# Variants of an antibody Fv against a Helicobacter DUF448 protein

## The starting interface

The starting design is an antibody Fv modelled against a DUF448 domain-containing protein from Helicobacter. Every structure and reported effect on binding comes from computation, not experiment.

Target sequence, possibly a single domain: MCVACRGRFLQHTLQRFQVTQNTLCVFSGVGRSFYICAQCYQDPKALRGVMKRYNIQQITESKGV

Starting design: VH: EVQLVQSGAEVKKPGSSVKVSCKASGGSFSDSSFSWVRQAPGQGLEWMGVILPFIDNANYAQKFQGRVTITADESTSTAYMELSSLRSEDTAVYYCARSDTPASLLLYWGQGTLVTVSS VL: NFMLTQPHSVSESPGKTVTISCTRSSGDIGMVYVQWYQQRPGSAPTTVIYENSKRPSGVPDRFSGSIDSSSNSASLTISGLKTEDEADYYCQSSEPFVLYVVFGGGTKLTVL

The predicted pose of the binder on its target:
Amino acid sequence: MCVACRGRFLQHTLQRFQVTQNTLCVFSGVGRSFYICAQCYQDPKALRGVMKRYNIQQITESKGV
Amino acid sequence: EVQLVQSGAEVKKPGSSVKVSCKASGGSFSDSSFSWVRQAPGQGLEWMGVILPFIDNANYAQKFQGRVTITADESTSTAYMELSSLRSEDTAVYYCARSDTPASLLLYWGQGTLVTVSS
Amino acid sequence: NFMLTQPHSVSESPGKTVTISCTRSSGDIGMVYVQWYQQRPGSAPTTVIYENSKRPSGVPDRFSGSIDSSSNSASLTISGLKTEDEADYYCQSSEPFVLYVVFGGGTKLTVL
Repeated sequence: MCVACRGRFLQHTLQRFQVTQNTLCVFSGVGRSFYICAQCYQDPKALRGVMKRYNIQQITESKGV
Repeated sequence: EVQLVQSGAEVKKPGSSVKVSCKASGGSFSDSSFSWVRQAPGQGLEWMGVILPFIDNANYAQKFQGRVTITADESTSTAYMELSSLRSEDTAVYYCARSDTPASLLLYWGQGTLVTVSS
Repeated sequence: NFMLTQPHSVSESPGKTVTISCTRSSGDIGMVYVQWYQQRPGSAPTTVIYENSKRPSGVPDRFSGSIDSSSNSASLTISGLKTEDEADYYCQSSEPFVLYVVFGGGTKLTVL
């Protein structure tokens, strides 16, 4: 379930994340994790809410950059 | 009531840097994303990168990685784009664009800033 | 990374309807939002469609947007064409789990 919208969007694809050193990262298989849907990841207000909840200061850089 | 006002046109020499400002008014600065987009004469729109003011790092298009720095100053509600090692092909109009919640990344556009790079 | 492909130009007569396509090369277009921008010569772009099909305040309802997951494409439809609609039109999409934006190459609309 998306931690931002709490299932408000019935997305068939969610991305699993974790926090490492105050950085939002794709889940590596170890530790606590949570899910964000694509719409919420692209929504600055929703994303900011997630970052505040989990004390996130950075996001992992784009894979295409 | 959202407005984006950019700094004025600049003429630069090859090898120098330019820093363009984008003053935002209206809405919540911290709840917005700020992208920079350029357009060379007669060409299409080219995305350069984005920052969210509450994040410590920006994200950049691969073409500009290493030459562009995008920053945001919440105390002045201003976003900045700095492009270094300028060449003649960097001559373009540079736009800032803002997205507010729940909109996409580039909902509101600044007026554009012409940067001319010539010897 | 992906590309968005638009026709280079389209033309149609006043009062008619035109549709501008935008095809995404990879990744599901339906996972993210598509925007459409209008740019008149010498002017900054303005948003005519956001979140696939929504219109900002002041954009007439003859502008509409849609997506088609089966063709992995988006469409901008302008009905009741007016000469003032003559402009360049760009689609825009993003990666779903990275803050990364792609524009289409743009389409010049000529109203004959």

Numbering is sequential along each chain. Binder residues carry the prefix VH or VL, and all others belong to the target.

CDR-H2 lies across the target's helical residues Pro44, Leu47, Arg48 and Met51 and follows its Gln57 to Ile59 loop. Beside it, VH Asp31 forms a salt bridge with Arg48. CDR-L3 hydrogen-bonds to Gln42, rests against Tyr41 and sets VL Phe97 where strands and a helix meet.

## CDR-L3 and CDR-H2

The first step, VL Phe97Ala, is predicted to be very harmful. The phenylalanine contacts Leu14, Gln15, Phe17, Cys37, Ala38 and Tyr41, whereas the alanine variant cannot be placed reliably. A methyl group probably covers too little of this broad patch.

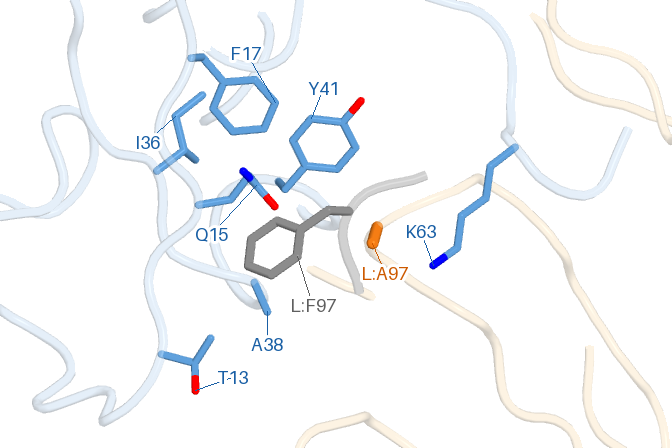
VL Phe97Ala is overlaid on the baseline pose near Phe17 and Tyr41, with the old side chain gray, the new one orange and target residues blue. Only one of the repeated predictions is pictured each time, with dashes for its possible hydrogen bonds; a bond that most other predictions lack is treated as absent in the text.

VH Ile55Pro is predicted to be harmless. Proline keeps the contact with Met51 and exchanges Gln58 and Ile59 for Gln57. VH Phe54 trades Leu47 and Met51 for Lys52, and VH Asp56 loses its backbone hydrogen bond to Gln57, so the loop appears to tolerate some rearrangement. The baseline stays, since only helpful changes are carried forward.

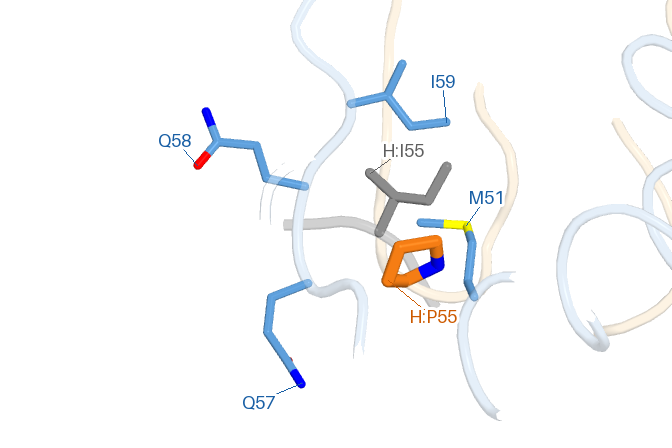
VH Ile55Pro is shown with Met51, Gln57, Gln58 and Ile59.

The prediction for VL Glu95Ala is neutral. Both residues bond to Gln42 through their backbone, which may explain why the acidic side chain is dispensable.

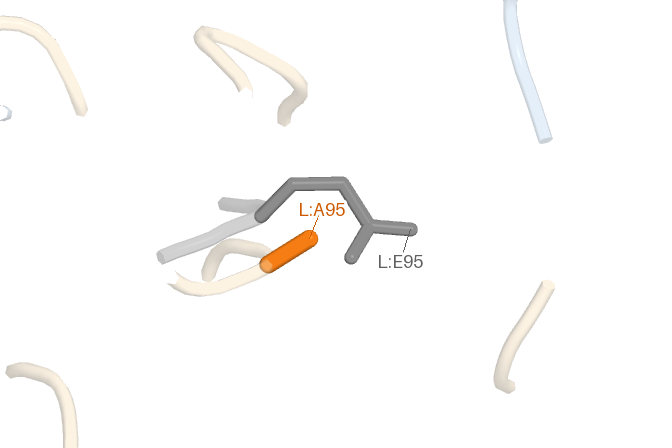
VL Glu95Ala has no target residue close enough to be drawn.

VH Leu52Phe is expected to be harmless. The larger ring retains Pro44 and reaches Leu47, while VH Asn59 loses its hydrogen bond to the Ser62 backbone. The gain and loss may offset each other.

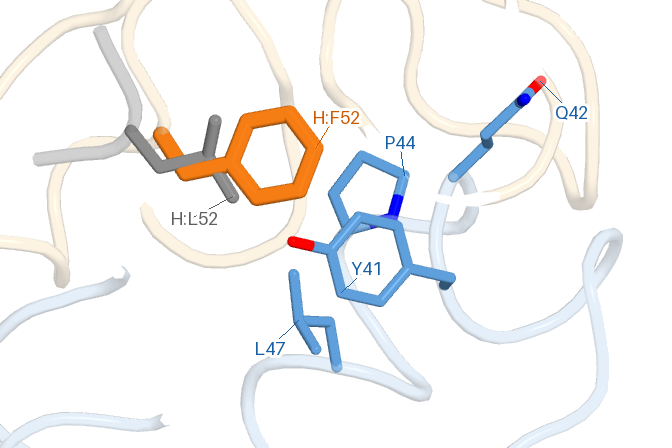
VH Leu52Phe appears beside Pro44 and Leu47.

## CDR-L3 along Ala38 to Gln42

VL Pro96Lys is predicted to be helpful and enters the baseline. Where proline offers a backbone hydrogen bond to Gln42, lysine lies against Ala38 and bonds to the His12 backbone. In CDR-H3, VH Thr101 gains contact with Asp43 and VH Ala103 with Gln42. Lysine's long, flexible chain and polar tip plausibly suit this edge, although the benefit may also come from how the loops settle.

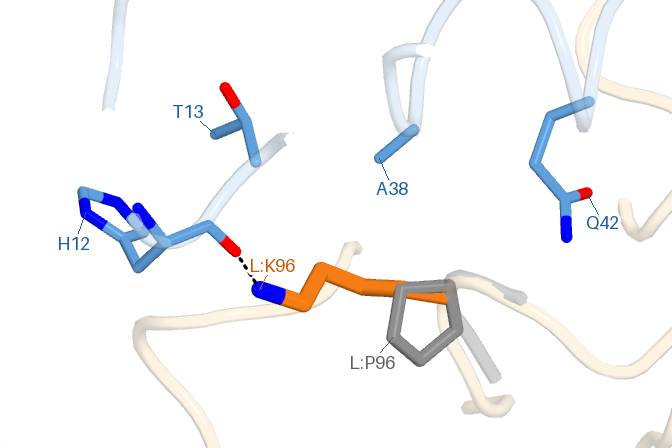
VL Pro96Lys is shown with His12, Thr13, Ala38 and Gln42.

On this baseline, VL Leu99Gln is predicted to be harmful. Leucine's nonpolar contact with Tyr41 gives way to a hydrogen bond to that residue's backbone, and CDR-H2 loses contacts with Pro44, Gln57 and Gln58. Despite gains elsewhere, the polar bond seems a poor substitute for covering Tyr41.

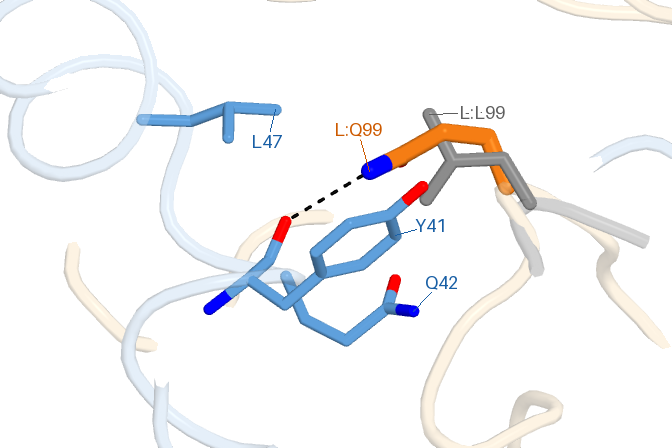
VL Leu99Gln sits near Tyr41, Gln42 and Leu47.

## The VH loops around Pro44 and Arg48

Together, VH Ser30Glu and VH Ala103Asn are predicted to be severely harmful. The glutamate makes fuller contact with Arg48, but the asparagine only grazes Gln39 and Gln42, giving up alanine's backbone bond to Gln42 and its close fit against Gln42 and Pro44. VH Ser104 also loses its backbone bond to Gln42. Crowding in CDR-H3 is a plausible cause, though neither change is tested alone.

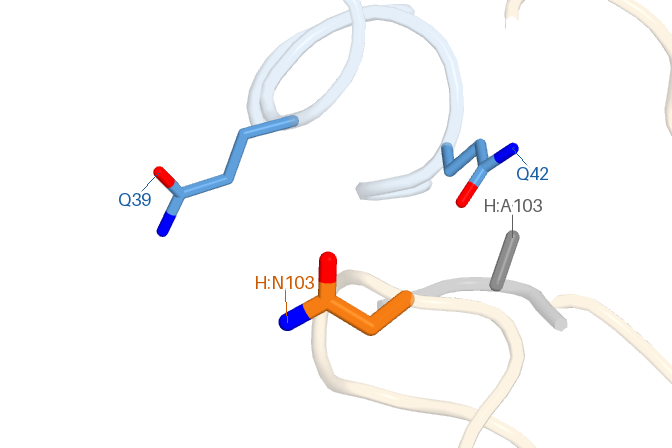
VH Ala103Asn is shown near Gln39 and Gln42, with the previous binder overlaid on the new pose.

Pairing VH Phe54His with VH Ala103Pro is computed to be very harmful, and no dependable pose emerges. Histidine is smaller and more polar than the ring that spans Pro44, Leu47, Arg48 and Met51. Proline lacks an amide hydrogen and constrains a backbone that bonds to Gln42. Either change could be responsible.

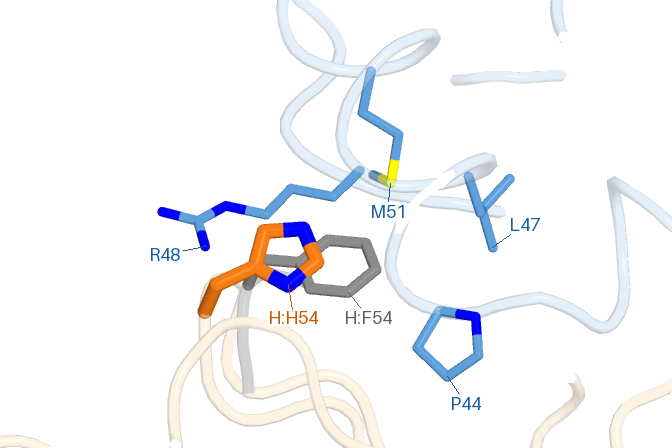
VH Phe54His is drawn with Pro44, Leu47, Arg48 and Met51.

VH Ser32Leu is predicted to be strongly harmful. Serine only brushes Pro44, yet the leucine variant has no reliable placement. The contacts do not explain this, though there may be too little room for a larger side chain.

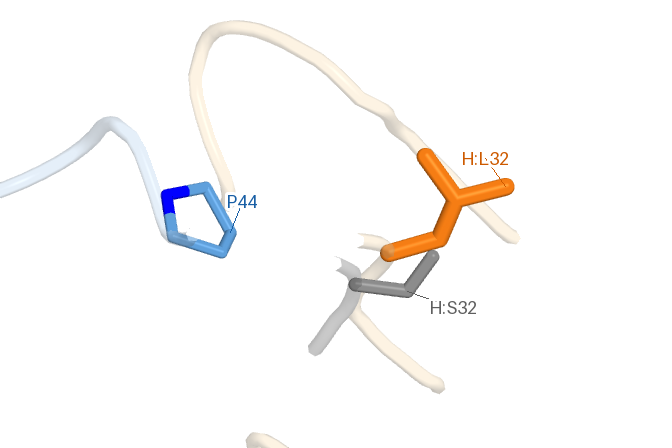
VH Ser32Leu is shown next to Pro44.

## CDR-H3 and CDR-L3 around Tyr41

The combination of VH Pro102Ser and VL Leu99Tyr is predicted to be helpful, and both join the baseline. The serine, like the proline, touches the target only lightly. Tyrosine keeps leucine's contact with Tyr41, bonds to its backbone and extends to Gln42. VL Val98 gains a backbone bond to Gln42, while VH Thr101 and VH Ala103 lose some packing. Tyrosine may supply both the surface of leucine and the hydrogen bond of glutamine, but this step does not isolate its contribution.

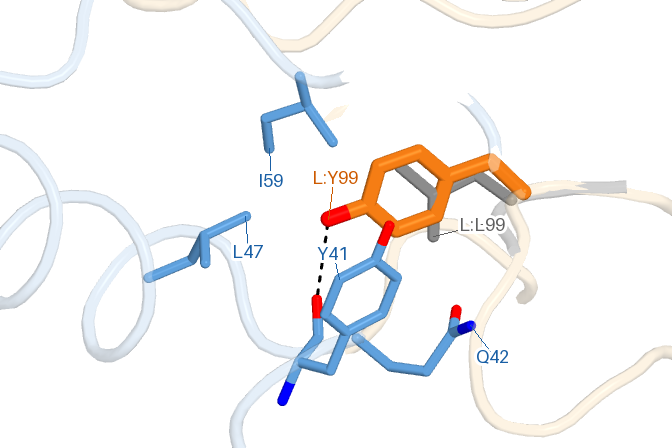
VL Leu99Tyr appears with Tyr41, Gln42, Leu47 and Ile59.

For VL Phe97Asn, the predicted effect is harmful. Of the wide patch under the ring, asparagine retains only Gln15, and VL Glu95 loses its bond to Gln42. As with alanine, the likely problem is lost hydrophobic surface.

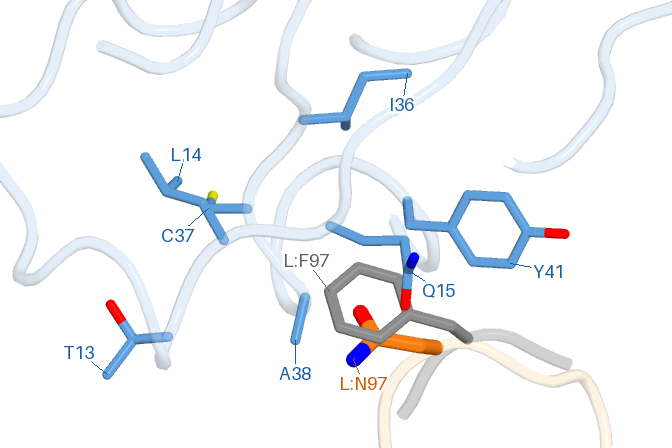
VL Phe97Asn is shown with Leu14, Gln15, Ala38 and Tyr41.

## The target's Gln57 to Val65 stretch

VH Asp56Leu with VH Thr101Asn is predicted to be harmless. Leucine preserves the contact and backbone pairing with Gln57, and asparagine skims Gln42 to Pro44 as threonine does. Neither position appears to depend much on its original side chain.

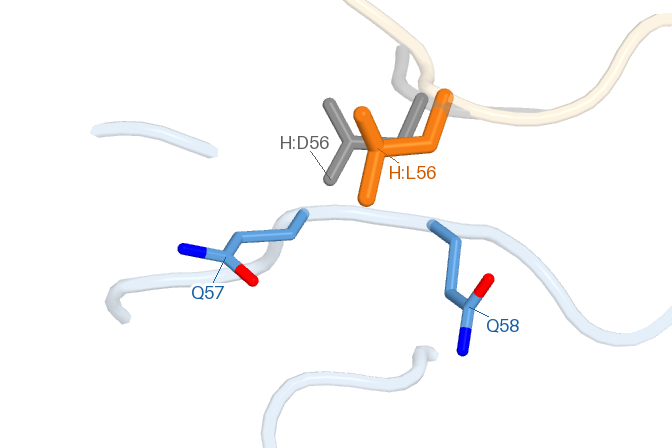
VH Asp56Leu lies beside Gln57 and Gln58.

VL Tyr100Gly is expected to be neutral. The tyrosine has no consistent target contact, and glycine makes only a glancing one with Val65. VL Glu95 and VL Lys96 lose backbone bonds to Gln42, perhaps offset by a new bond from that lysine to Thr13.

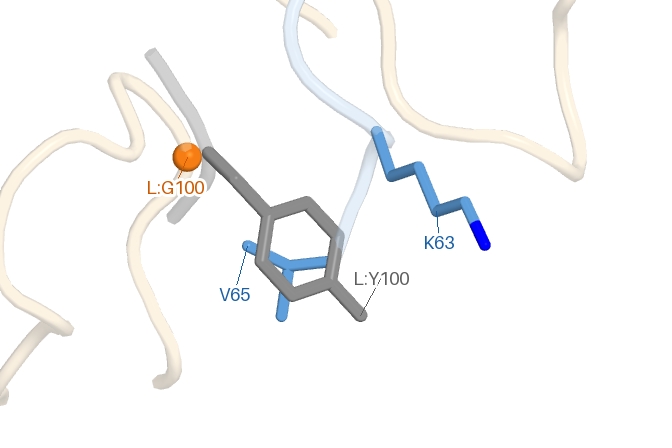
VL Tyr100Gly is drawn with Lys63 and Val65.

## CDR-H2 over Leu47 and Met51

Combining VH Ser30Trp and VH Phe54Glu is predicted to be harmful. Tryptophan loses serine's faint touch on Arg48 and finds no stable partner. Glutamate keeps Arg48 but gives up Pro44, Leu47 and Met51, and VH Asp56 separates from Gln57. A charged group probably suits this largely nonpolar surface poorly, although the tryptophan may share the cost.

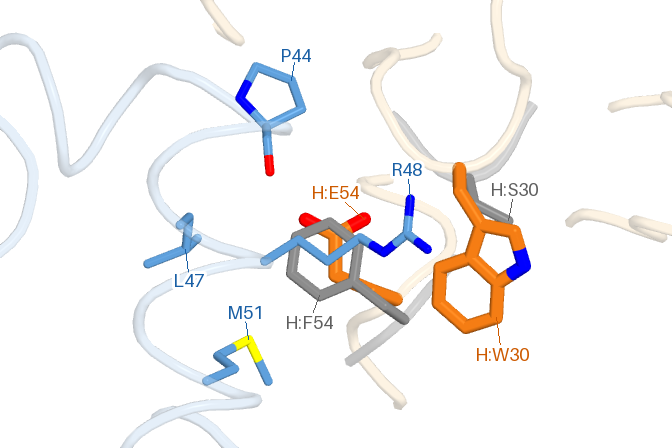
VH Phe54Glu and VH Ser30Trp are shown with Pro44, Leu47, Arg48 and Met51.

VH Ile55Thr plus VH Ser104Gly is computed to be harmless. Threonine lets go of Gln58 but holds Met51 and Ile59. Glycine loses serine's side-chain bond to Gln42 while keeping the backbone bond, which suggests that the hydroxyl is not essential.

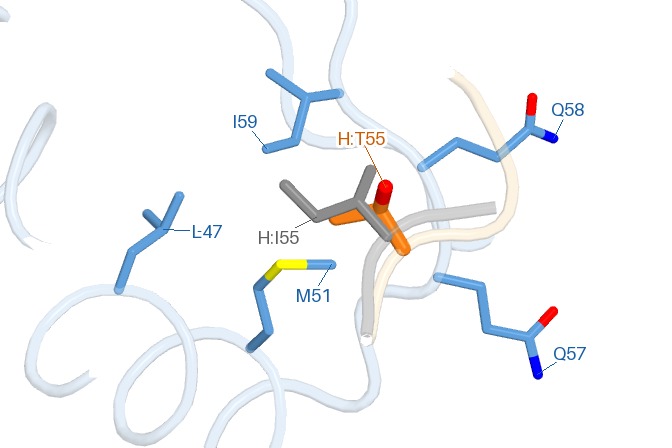
VH Ile55Thr appears near Met51, Gln58 and Ile59.

The predicted effect of VH Phe54Tyr is neutral. Tyrosine covers the same residues as phenylalanine and adds hydrogen bonds to the backbones of Pro44 and Arg48. These bring no clear gain, so the shared ring probably does most of the work.

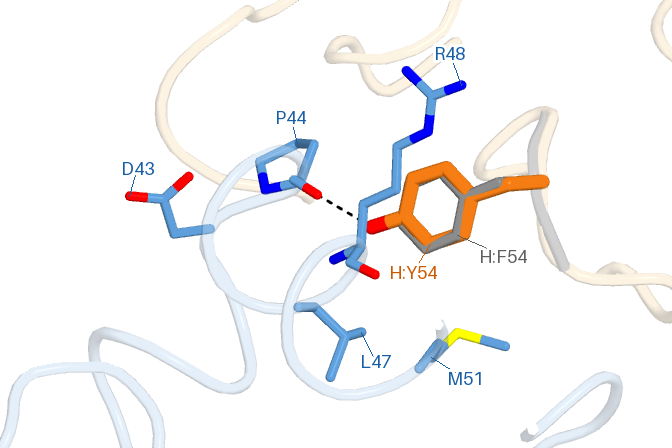
VH Phe54Tyr is drawn with Pro44, Leu47, Arg48 and Met51.

## The CDR-L3 tip and its neighbours

VL Phe97Ser together with VL Val98Glu is predicted to be very harmful, and the complex cannot be modelled with confidence. Serine removes the ring, while glutamate puts a charge where valine meets Lys63. The result agrees with the other replacements of VL Phe97, but the two changes cannot be separated here.

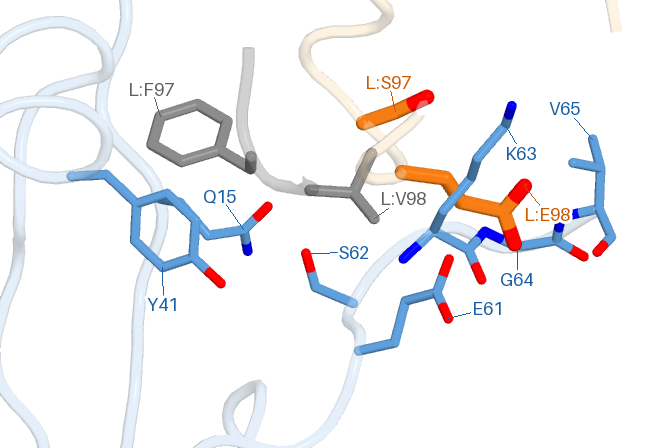
VL Phe97Ser and VL Val98Glu are overlaid on the baseline pose near Gln15, Tyr41, Ser62 and Lys63.

Jointly, VH Ser102Ile and VL Lys96Tyr are predicted to be severely harmful. Isoleucine makes closer contact with Gln42. Tyrosine keeps the backbone bond to Gln42 but loses lysine's contacts with Thr13 and Ala38. Farther away, VH Asp31, VH Leu52 and VH Phe54 lose packing against Lys45, Pro44 and Leu47, respectively. Either bulkier residue might shift the Fv on the target.

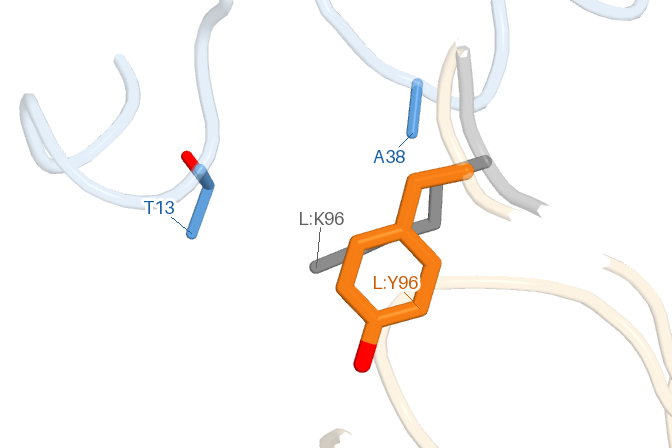
VL Lys96Tyr is shown with Thr13 and Ala38.

## The whole interface

The best design carries VL Pro96Lys, VL Leu99Tyr and VH Pro102Ser. Its predicted binding is far better than that of the starting design, and its interface is modelled with moderate confidence.

Final design: VH: EVQLVQSGAEVKKPGSSVKVSCKASGGSFSDSSFSWVRQAPGQGLEWMGVILPFIDNANYAQKFQGRVTITADESTSTAYMELSSLRSEDTAVYYCARSDTSASLLLYWGQGTLVTVSS VL: NFMLTQPHSVSESPGKTVTISCTRSSGDIGMVYVQWYQQRPGSAPTTVIYENSKRPSGVPDRFSGSIDSSSNSASLTISGLKTEDEADYYCQSSEKFVYYVVFGGGTKLTVL

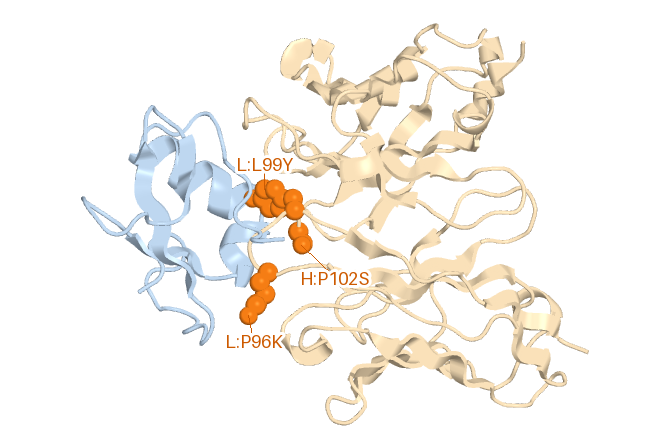
The final complex shows the target in pale blue and the binder in pale orange, with side chains that differ from the start as orange spheres.

The predictions favor an aromatic ring on each of two target patches: phenylalanine at VL 97 among Phe17, Ala38 and Tyr41, and phenylalanine or tyrosine at VH 54 across Pro44 to Met51. Between them, CDR-H3 and CDR-L3 hold Gln42 largely through backbone hydrogen bonds. Lysine is preferred at VL 96, and tyrosine at VL 99, tested alongside serine at VH 102, both covers Tyr41 and bonds to it. VH 52, 55, 56, 101 and 104 and VL 95 and 100 tolerate the replacements tried.

The predictions disfavor small or polar residues at VL 97, glutamine at VL 99 and added bulk at VH 32. Paired changes give less direct warnings against histidine or glutamate at VH 54, replacing VH Ala103, and combining isoleucine at VH 102 with tyrosine at VL 96.